Biochemist: The target is an ABM domain-containing protein: MSNEDLVFYVKLHVKPERVDEWREAVTEIIEKMSREDSFVSCQLHRDAQDPNLFTLYERWREPSVEVFLQRQAKPYREAYEARLPELLQRPREPAVLVPLGEWHRRD

The starting nanobody, numbered sequentially along its chain, is: QLQLVESGGGLVQAGGSMRLSCAASGSISTDLMGWHRQAPGKQRELVAAILGERIHYDDSVKGRFTISRDNTKNTVYLQMNSLKVEDTAVYYCARVKLSNLFHRYWGQGTQVTVSS

Folding the sequences together gives this model.
């Protein structure tokens, strides 16, 4: 909605044998993130054809990536960030997106 | 190894101008680059950041400072105009790779001193 929102689109290639572990870890951190004042939303999807490819679509009411990093460098992220390389086949593939519009069904 | 080397600091009178440079090892084209500063007894604070074409400034420097980069030289710049005594600090170049957002690489810093 707002062009002030910071939007991340993150692709994660999870090791086949670690998917359940990653799903639990990412769900836990998303739940903690969801309590932050600037959190807007996070959608987690799995690719329909590749069972090990996951995507996150995150929206935050933060003015920039830099301010996000400063405000969201929370202790609860440390364990997840340290574990992530062991769970992934390769480093995650982030994109920072520019909001151009959002449409929902109207009543 | 990701190395950042700042240069261009020094002494300047209030109202003056100064340009800082940060030479980086390797390509910076997809990285979040920035300048932070630390005054004596204070925590390091964001001054300006650039990612692609997106730029963010702290309110205290908006309109006076300009961040830019030259990807062919892997160099980030901070043009500081209308300097004030409160801008006195050690200025640090910072680099973040988007694949590891919560790990920041720092330069050694360059002193900027603004005298009245």
């Amino acid at each position: 909605m707002s062009n002030e929102d910071l939007v991340f689109y993150v692709k994660l290639h999870v090791k086949p044998e670690r998917v359940d572990e990653w799903r639990e870890a990412v769900t836990e951190i998303i739940e903690k993130m969801s309590r932050e004042d600037s959190f807007v939303s996070c959608q987690l999807h799995r690719d329909a054809q590749d069972p090990n490819l996951f995507t996150l679509y995150e929206r935050w009411r933060e003015p920039s990536v830099e301010v996000f990093l400063q405000r969201q460098a929370k202790p609860y992220r440390e364990a997840y960030e340290a574990r992530l390389p062991e769970l992934l086949q390769r480093p995650r593939e982030p994109a920072v997106l520019v909001p151009l519009g959002e449409w929902h069904r109207r009543d | 190894q990701l190395q950042l080397v700042e240069s261009g600091g020094g002494l300047v009178q209030a109202g003056g101008s100064m340009r800082l440079s940060c030479a980086a090892s390797g390509s910076i084209s997809t990285d979040l680059m920035g300048w932070h500063r630390q005054a004596p007894g204070k925590q390091r604070e964001l001054v300006a950041a650039i990612l692609g074409e997106r730029i963010h400034y702290d309110d205290s420097v908006k309109g006076r400072f300009t961040i830019s980069r030259d990807n062919t030289k892997n160099t980030v710049y901070l043009q500081m105009n209308s300097l004030k005594v409160e801008d006195t600090a050690v200025y640090y170049c910072a680099r973040v790779k988007l694949s590891n957002l919560f790990h920041r690489y720092w330069g050694q810093g360059t002193q900027v001193t603004v005298s009245s």

Structural biologist: Every structure here, and every verdict on binding, is computed rather than measured.

Biochemist: Is binding preserved in the nanobody's R54L, N100V variant?

Structural biologist: Preserved and improved, by prediction, so this becomes the working design. In CDR2, R54 only grazes the target, whereas leucine rests against target V98, plausibly a better match for that nonpolar side chain. In CDR3, V100 gives up asparagine's faint contacts, and neighboring L101 leaves target F8. Neither mutation can take sole credit.

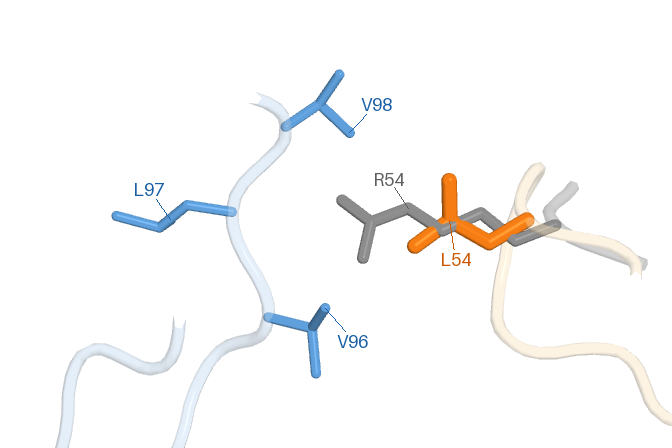
R54L beside target V96, L97 and V98, with the old side chain gray, the new one orange and target residues blue. Only one of the repeated predictions is pictured each time, with dashes for its possible hydrogen bonds; the description keeps to bonds found in a majority of the models.

Biochemist: What's the effect of L54R with S99D?

Structural biologist: Negative, the prediction says. In CDR3, aspartate keeps serine's backbone hydrogen bond to target R92. The restored arginine, however, only skims target P63 and V98, so losing leucine's packing may be the cost.

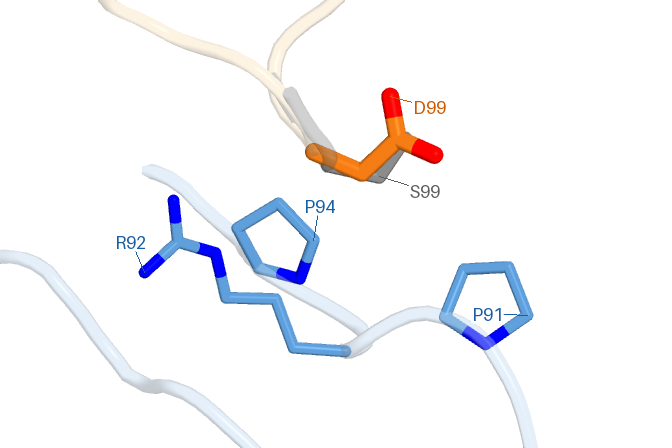
S99D near target P91, R92 and P94.

Biochemist: True or false: H56N with S99T weakens binding.

Structural biologist: False; predicted binding barely shifts, and neither is kept. In CDR2, asparagine loses histidine's packing against target P63, S64 and V67. Threonine retains the backbone bond and adds contact with target P91 and P94, which may compensate.

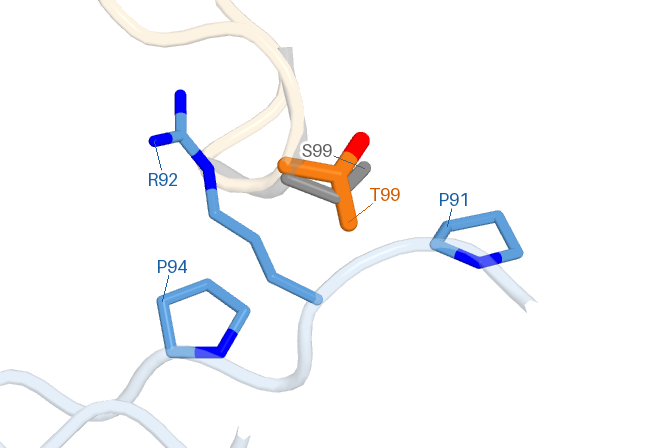
S99T with target P91, R92 and P94.

Biochemist: Should I expect S99Y with L101A to boost binding?

Structural biologist: No, expect a steep decline. Tyrosine meets target P94 but loses the backbone bond to R92. Alanine cannot reach target L69 as leucine does, and binder F102 comes away from target Q72 and A73. Together, the mutations seem to loosen CDR3.

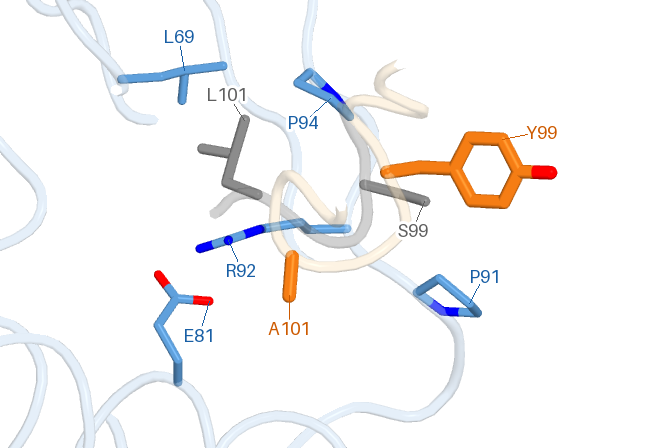
S99Y and L101A among target L69, E81, P91, R92 and P94.

Biochemist: With L98F and S99Y, would the complex be more or less stable?

Structural biologist: Less stable, as modelled. In CDR3, L98 contacts target P94, while phenylalanine also reaches target F8, V65, A95 and V96. Tyrosine keeps the backbone bond and lies against target P91 and P94. These added contacts don't explain the decline.

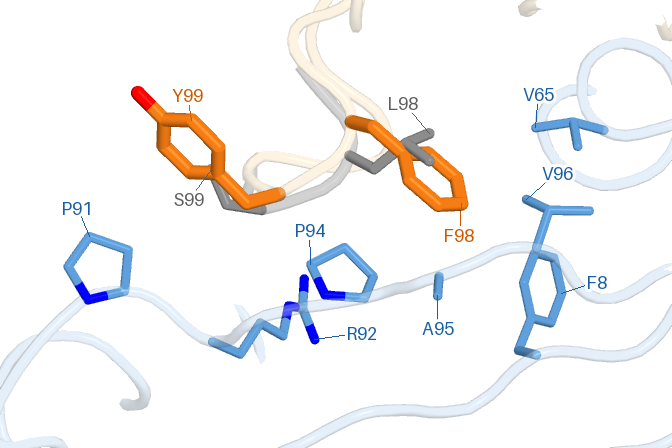
L98F and S99Y with target F8, V65, P91, R92, P94, A95 and V96.

Biochemist: Should I prioritize L51W when choosing binders to make?

Structural biologist: No, deprioritize it; predicted binding falls sharply. This CDR2 leucine sits against target V96, and tryptophan keeps that contact while adding target V65. The large ring may be hard to accommodate, though the contacts alone don't show that.

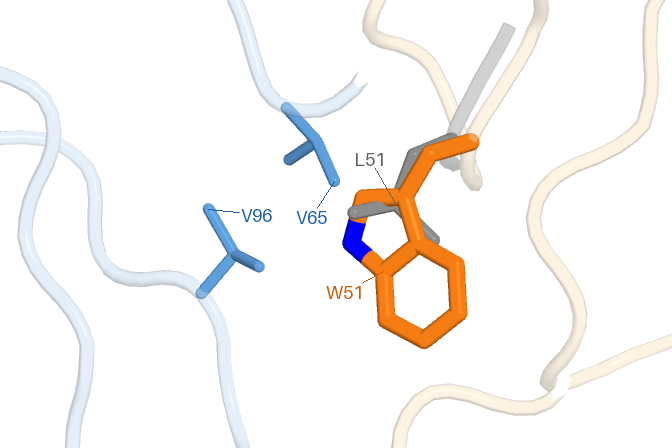
L51W beside target V65 and V96.

Biochemist: Is binding preserved with L98W and R104K?

Structural biologist: No, it's predicted to be greatly reduced. Tryptophan extends from target P94 to F8, V65 and V96, while lysine preserves CDR3's salt bridge to target E66. Binder H56 loses target P63. A rigid aromatic at 98 may fit poorly, but lysine could also contribute.

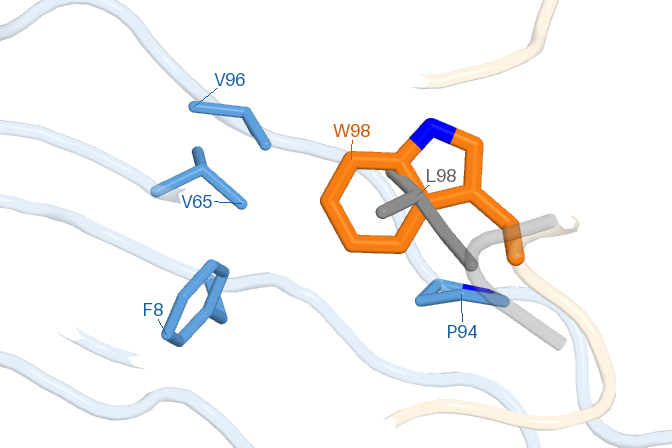
L98W among target F8, V65, P94 and V96.

Biochemist: What's the effect of H56S with S99Y?

Structural biologist: Neutral, computationally, so the working design stands. Serine at 56 has no lasting contact to replace histidine's packing. Tyrosine lies along target P91, R92 and P94 with the backbone bond intact, so it can be tolerated at 99.

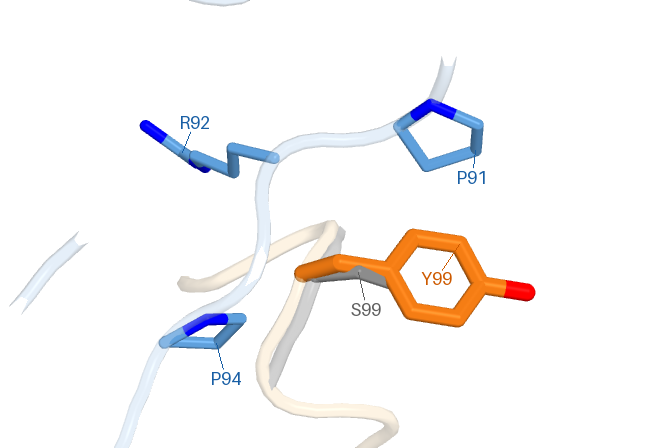
S99Y alongside target P91, R92 and P94.

Biochemist: True or false: L98M makes it a weaker binder.

Structural biologist: False, it becomes a stronger binder in the prediction, and L98M joins the working design. The side chain's packing shifts from target P94 to V65. Binder L54 also gains target V96, and binder V100 gains a backbone hydrogen bond to target R92. Flexible, unbranched methionine probably settles into this nonpolar patch more easily than leucine or a ring.

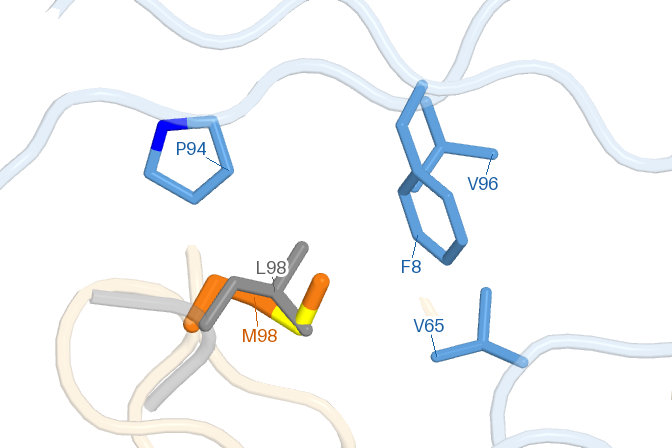
L98M among target F8, V65, P94 and V96.

Biochemist: Should I expect a boost from R104F?

Structural biologist: No, expect a decline. Phenylalanine contacts target E66 and L69 but cannot form arginine's salt bridge to E66, and binder S99 loses its backbone bond. Binder H36 gains contacts with target E66 and Q70, apparently too little to compensate.

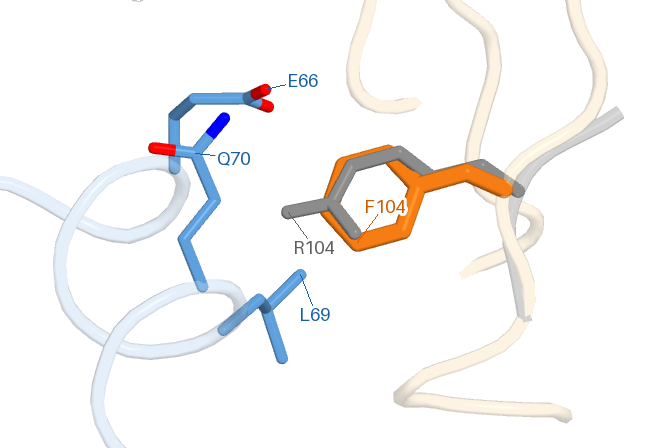
R104F near target E66, L69 and Q70.

Biochemist: Would H56E with L101P make the complex more or less stable?

Structural biologist: More stable, by prediction, and both are carried forward. Glutamate replaces histidine's packing with a hydrogen bond to target S64, a natural partner for a carboxylate. Proline only brushes target L69 and R92, where leucine packs, and binder L32, H36 and V100 each lose a contact. The new bond or a stiffer CDR3 might outweigh those losses, but the two can't be separated.

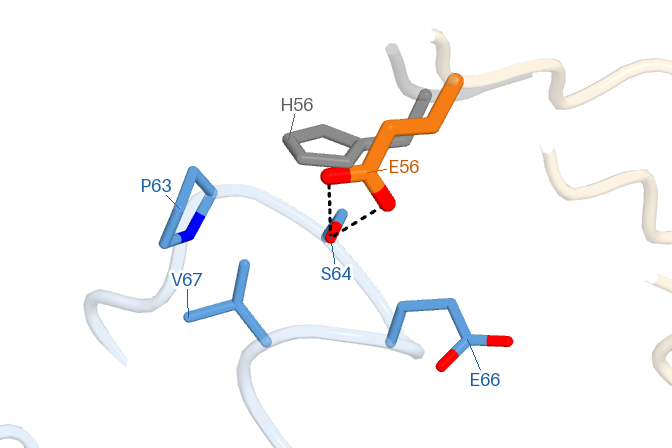
H56E beside target P63, S64, E66 and V67.

Biochemist: Should I prioritize E56Y with M98D?

Structural biologist: No, computed binding falls a long way. The variant can't be placed reliably on the target, so its contacts are unknown. It removes the glutamate that bonds to target S64 and puts a charge where methionine now meets target V65 and P94, which is probably costly.

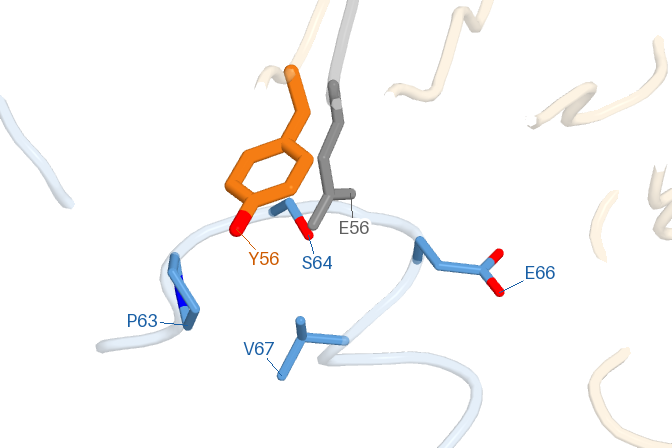
E56Y with target P63, S64, E66 and V67.

Biochemist: Is binding preserved with E56Y and S99Q?

Structural biologist: No, it's much reduced in the prediction. Tyrosine lies against target P63, S64 and V67 without glutamate's hydrogen bond. Glutamine bonds to target E93 instead of R92, and binder A49, V96 and F102 each lose some packing. Either mutation could be responsible.

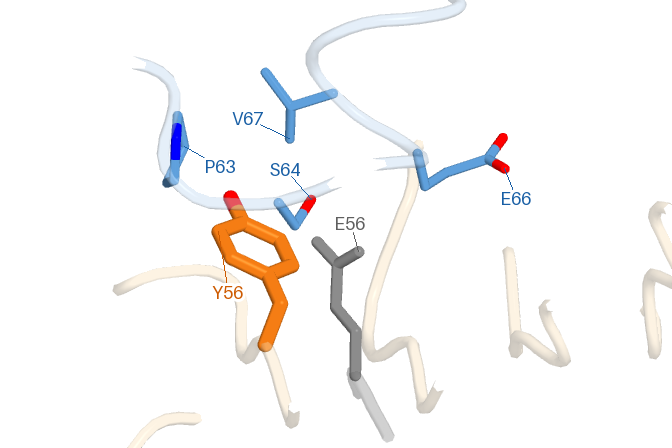
E56Y near target P63, S64, E66 and V67.

Biochemist: What does L32P do to binding?

Structural biologist: Negative, and strongly so, as modelled. This CDR1 leucine leans on target E66, whereas proline only grazes target V65. Binder M98 also loses target V65, and binder F102 loses target E81, suggesting that the disturbance spreads to CDR3.

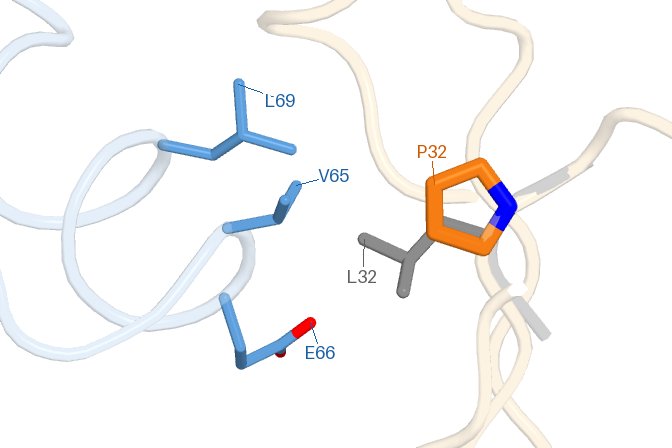
L32P beside target V65, E66 and L69.

Biochemist: True or false: L32F with S99Q weakens binding.

Structural biologist: True, it's predicted to become far weaker. Phenylalanine spreads across target V65, E66 and L69, while glutamine again trades target R92 for E93. Binder E56 shifts its hydrogen bond from target S64 to the V65 backbone, and binder A49 and M98 lose packing. The new contacts may displace better ones.

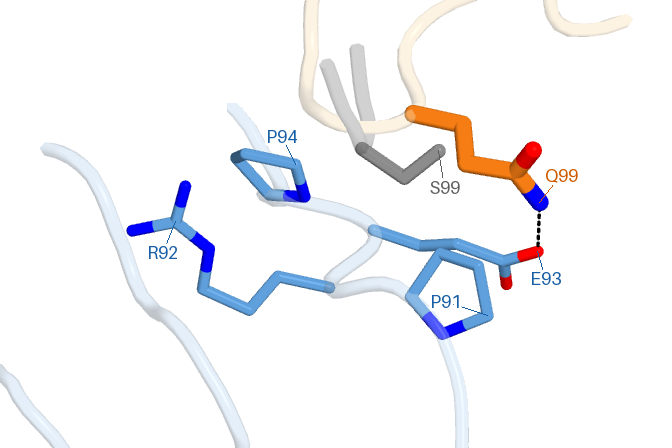
S99Q among target P91, R92, E93 and P94.

Biochemist: Should I expect P101K to boost binding?

Structural biologist: No, expect it to drop. Proline makes only glancing contact, while lysine presses against target R92 and brings its positive charge close to both that arginine and target R77. Repulsion is the likely cause.

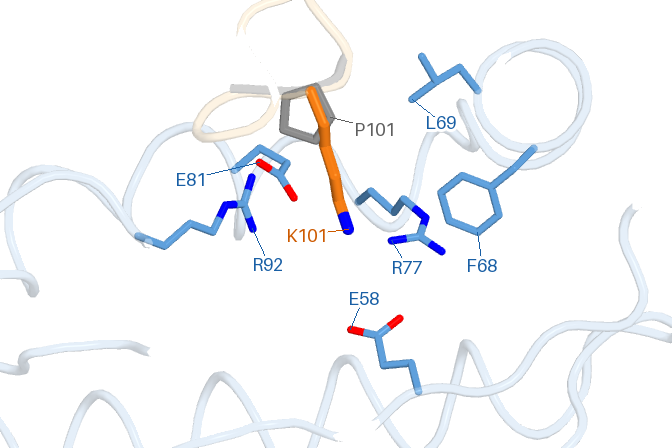
P101K with target E58, F68, L69, R77, E81 and R92.

Biochemist: With S99D alone, is the complex more or less stable?

Structural biologist: About equally stable in the model, so serine stays. Aspartate keeps the backbone bond and packing with target R92 and adds P91, but forms no salt bridge. This suggests that L54R drives the decline when the two are paired, although the surrounding design differs.

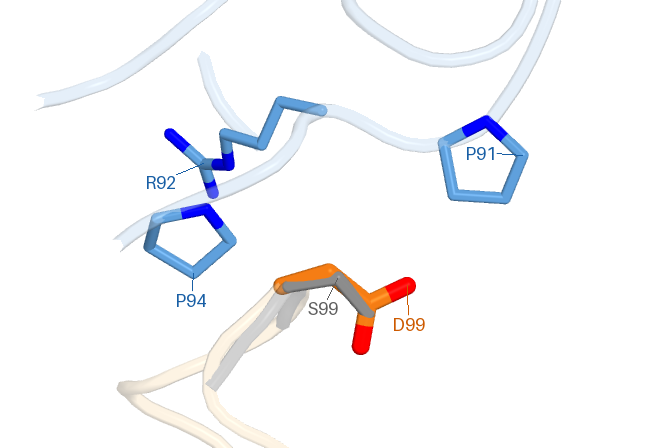
S99D alongside target P91, R92 and P94.

Biochemist: Should I prioritize A49F with S99Y?

Structural biologist: No, expected binding drops heavily. In CDR2, A49 sits against target E66, and phenylalanine also reaches S64. Meanwhile binder L32, E56 and M98 lose their respective contacts with target E66, S64 and V65. Tyrosine keeps the backbone bond and is tolerated alongside H56S, so crowding at 49 is the likelier cause.

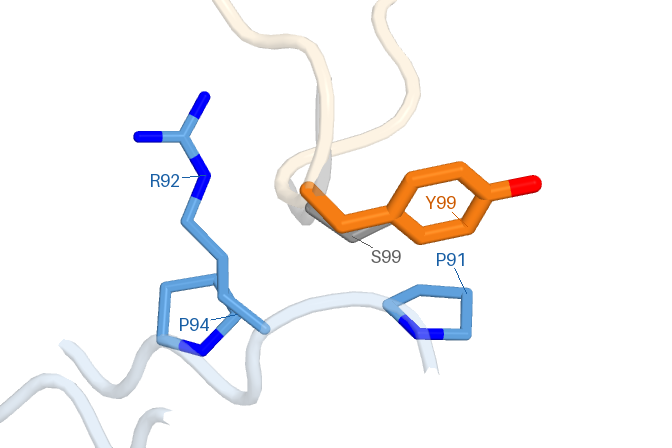
S99Y near target P91, R92 and P94.

Biochemist: Which design is best overall?

Structural biologist: The one carrying R54L, H56E, L98M, N100V and L101P, which has a confidently modelled interface and is predicted to bind far better than the start: QLQLVESGGGLVQAGGSMRLSCAASGSISTDLMGWHRQAPGKQRELVAAILGELIEYDDSVKGRFTISRDNTKNTVYLQMNSLKVEDTAVYYCARVKMSVPFHRYWGQGTQVTVSS

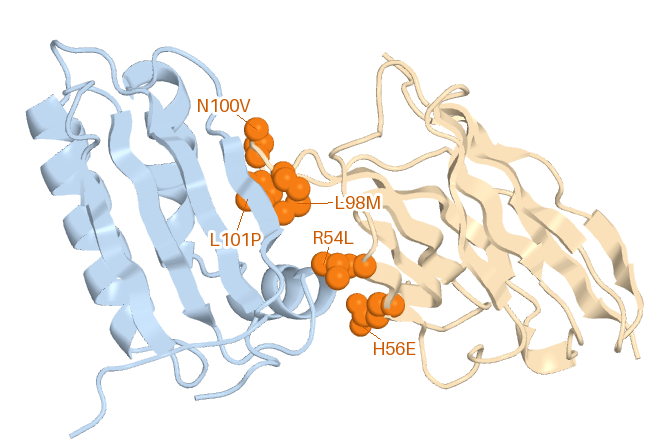
The final complex, with the target pale blue, the binder pale orange and side chains that differ from the start as orange spheres.

Biochemist: What does this target want from a binder?

Structural biologist: The predictions favor surrounding target E66 with binder L32, framework L46 and a small A49, plus a salt bridge from R104. Binder F102 covers target F68, L69, Q72, A73, R77 and E81, and binder V96 also meets L69, though no variant tests either.

They also favor nonpolar side chains of moderate size: leucines at 51 and 54 against target V96, and flexible methionine at 98 against target V65 and P94. Binder E56 hydrogen-bonds to target S64, though its benefit is only seen together with P101. Position 99 accepts several side chains, and the tolerated variants all keep its backbone bond to target R92.

They argue against proline at 32, tryptophan at 51, lysine at 101 and losing the charge at 104. Less certainly, since these come paired, they disfavor aromatics at 32, 49, 56 and 98, aspartate at 98 and glutamine at 99. Here, extra contacts from a bigger side chain are a poor guide to predicted binding.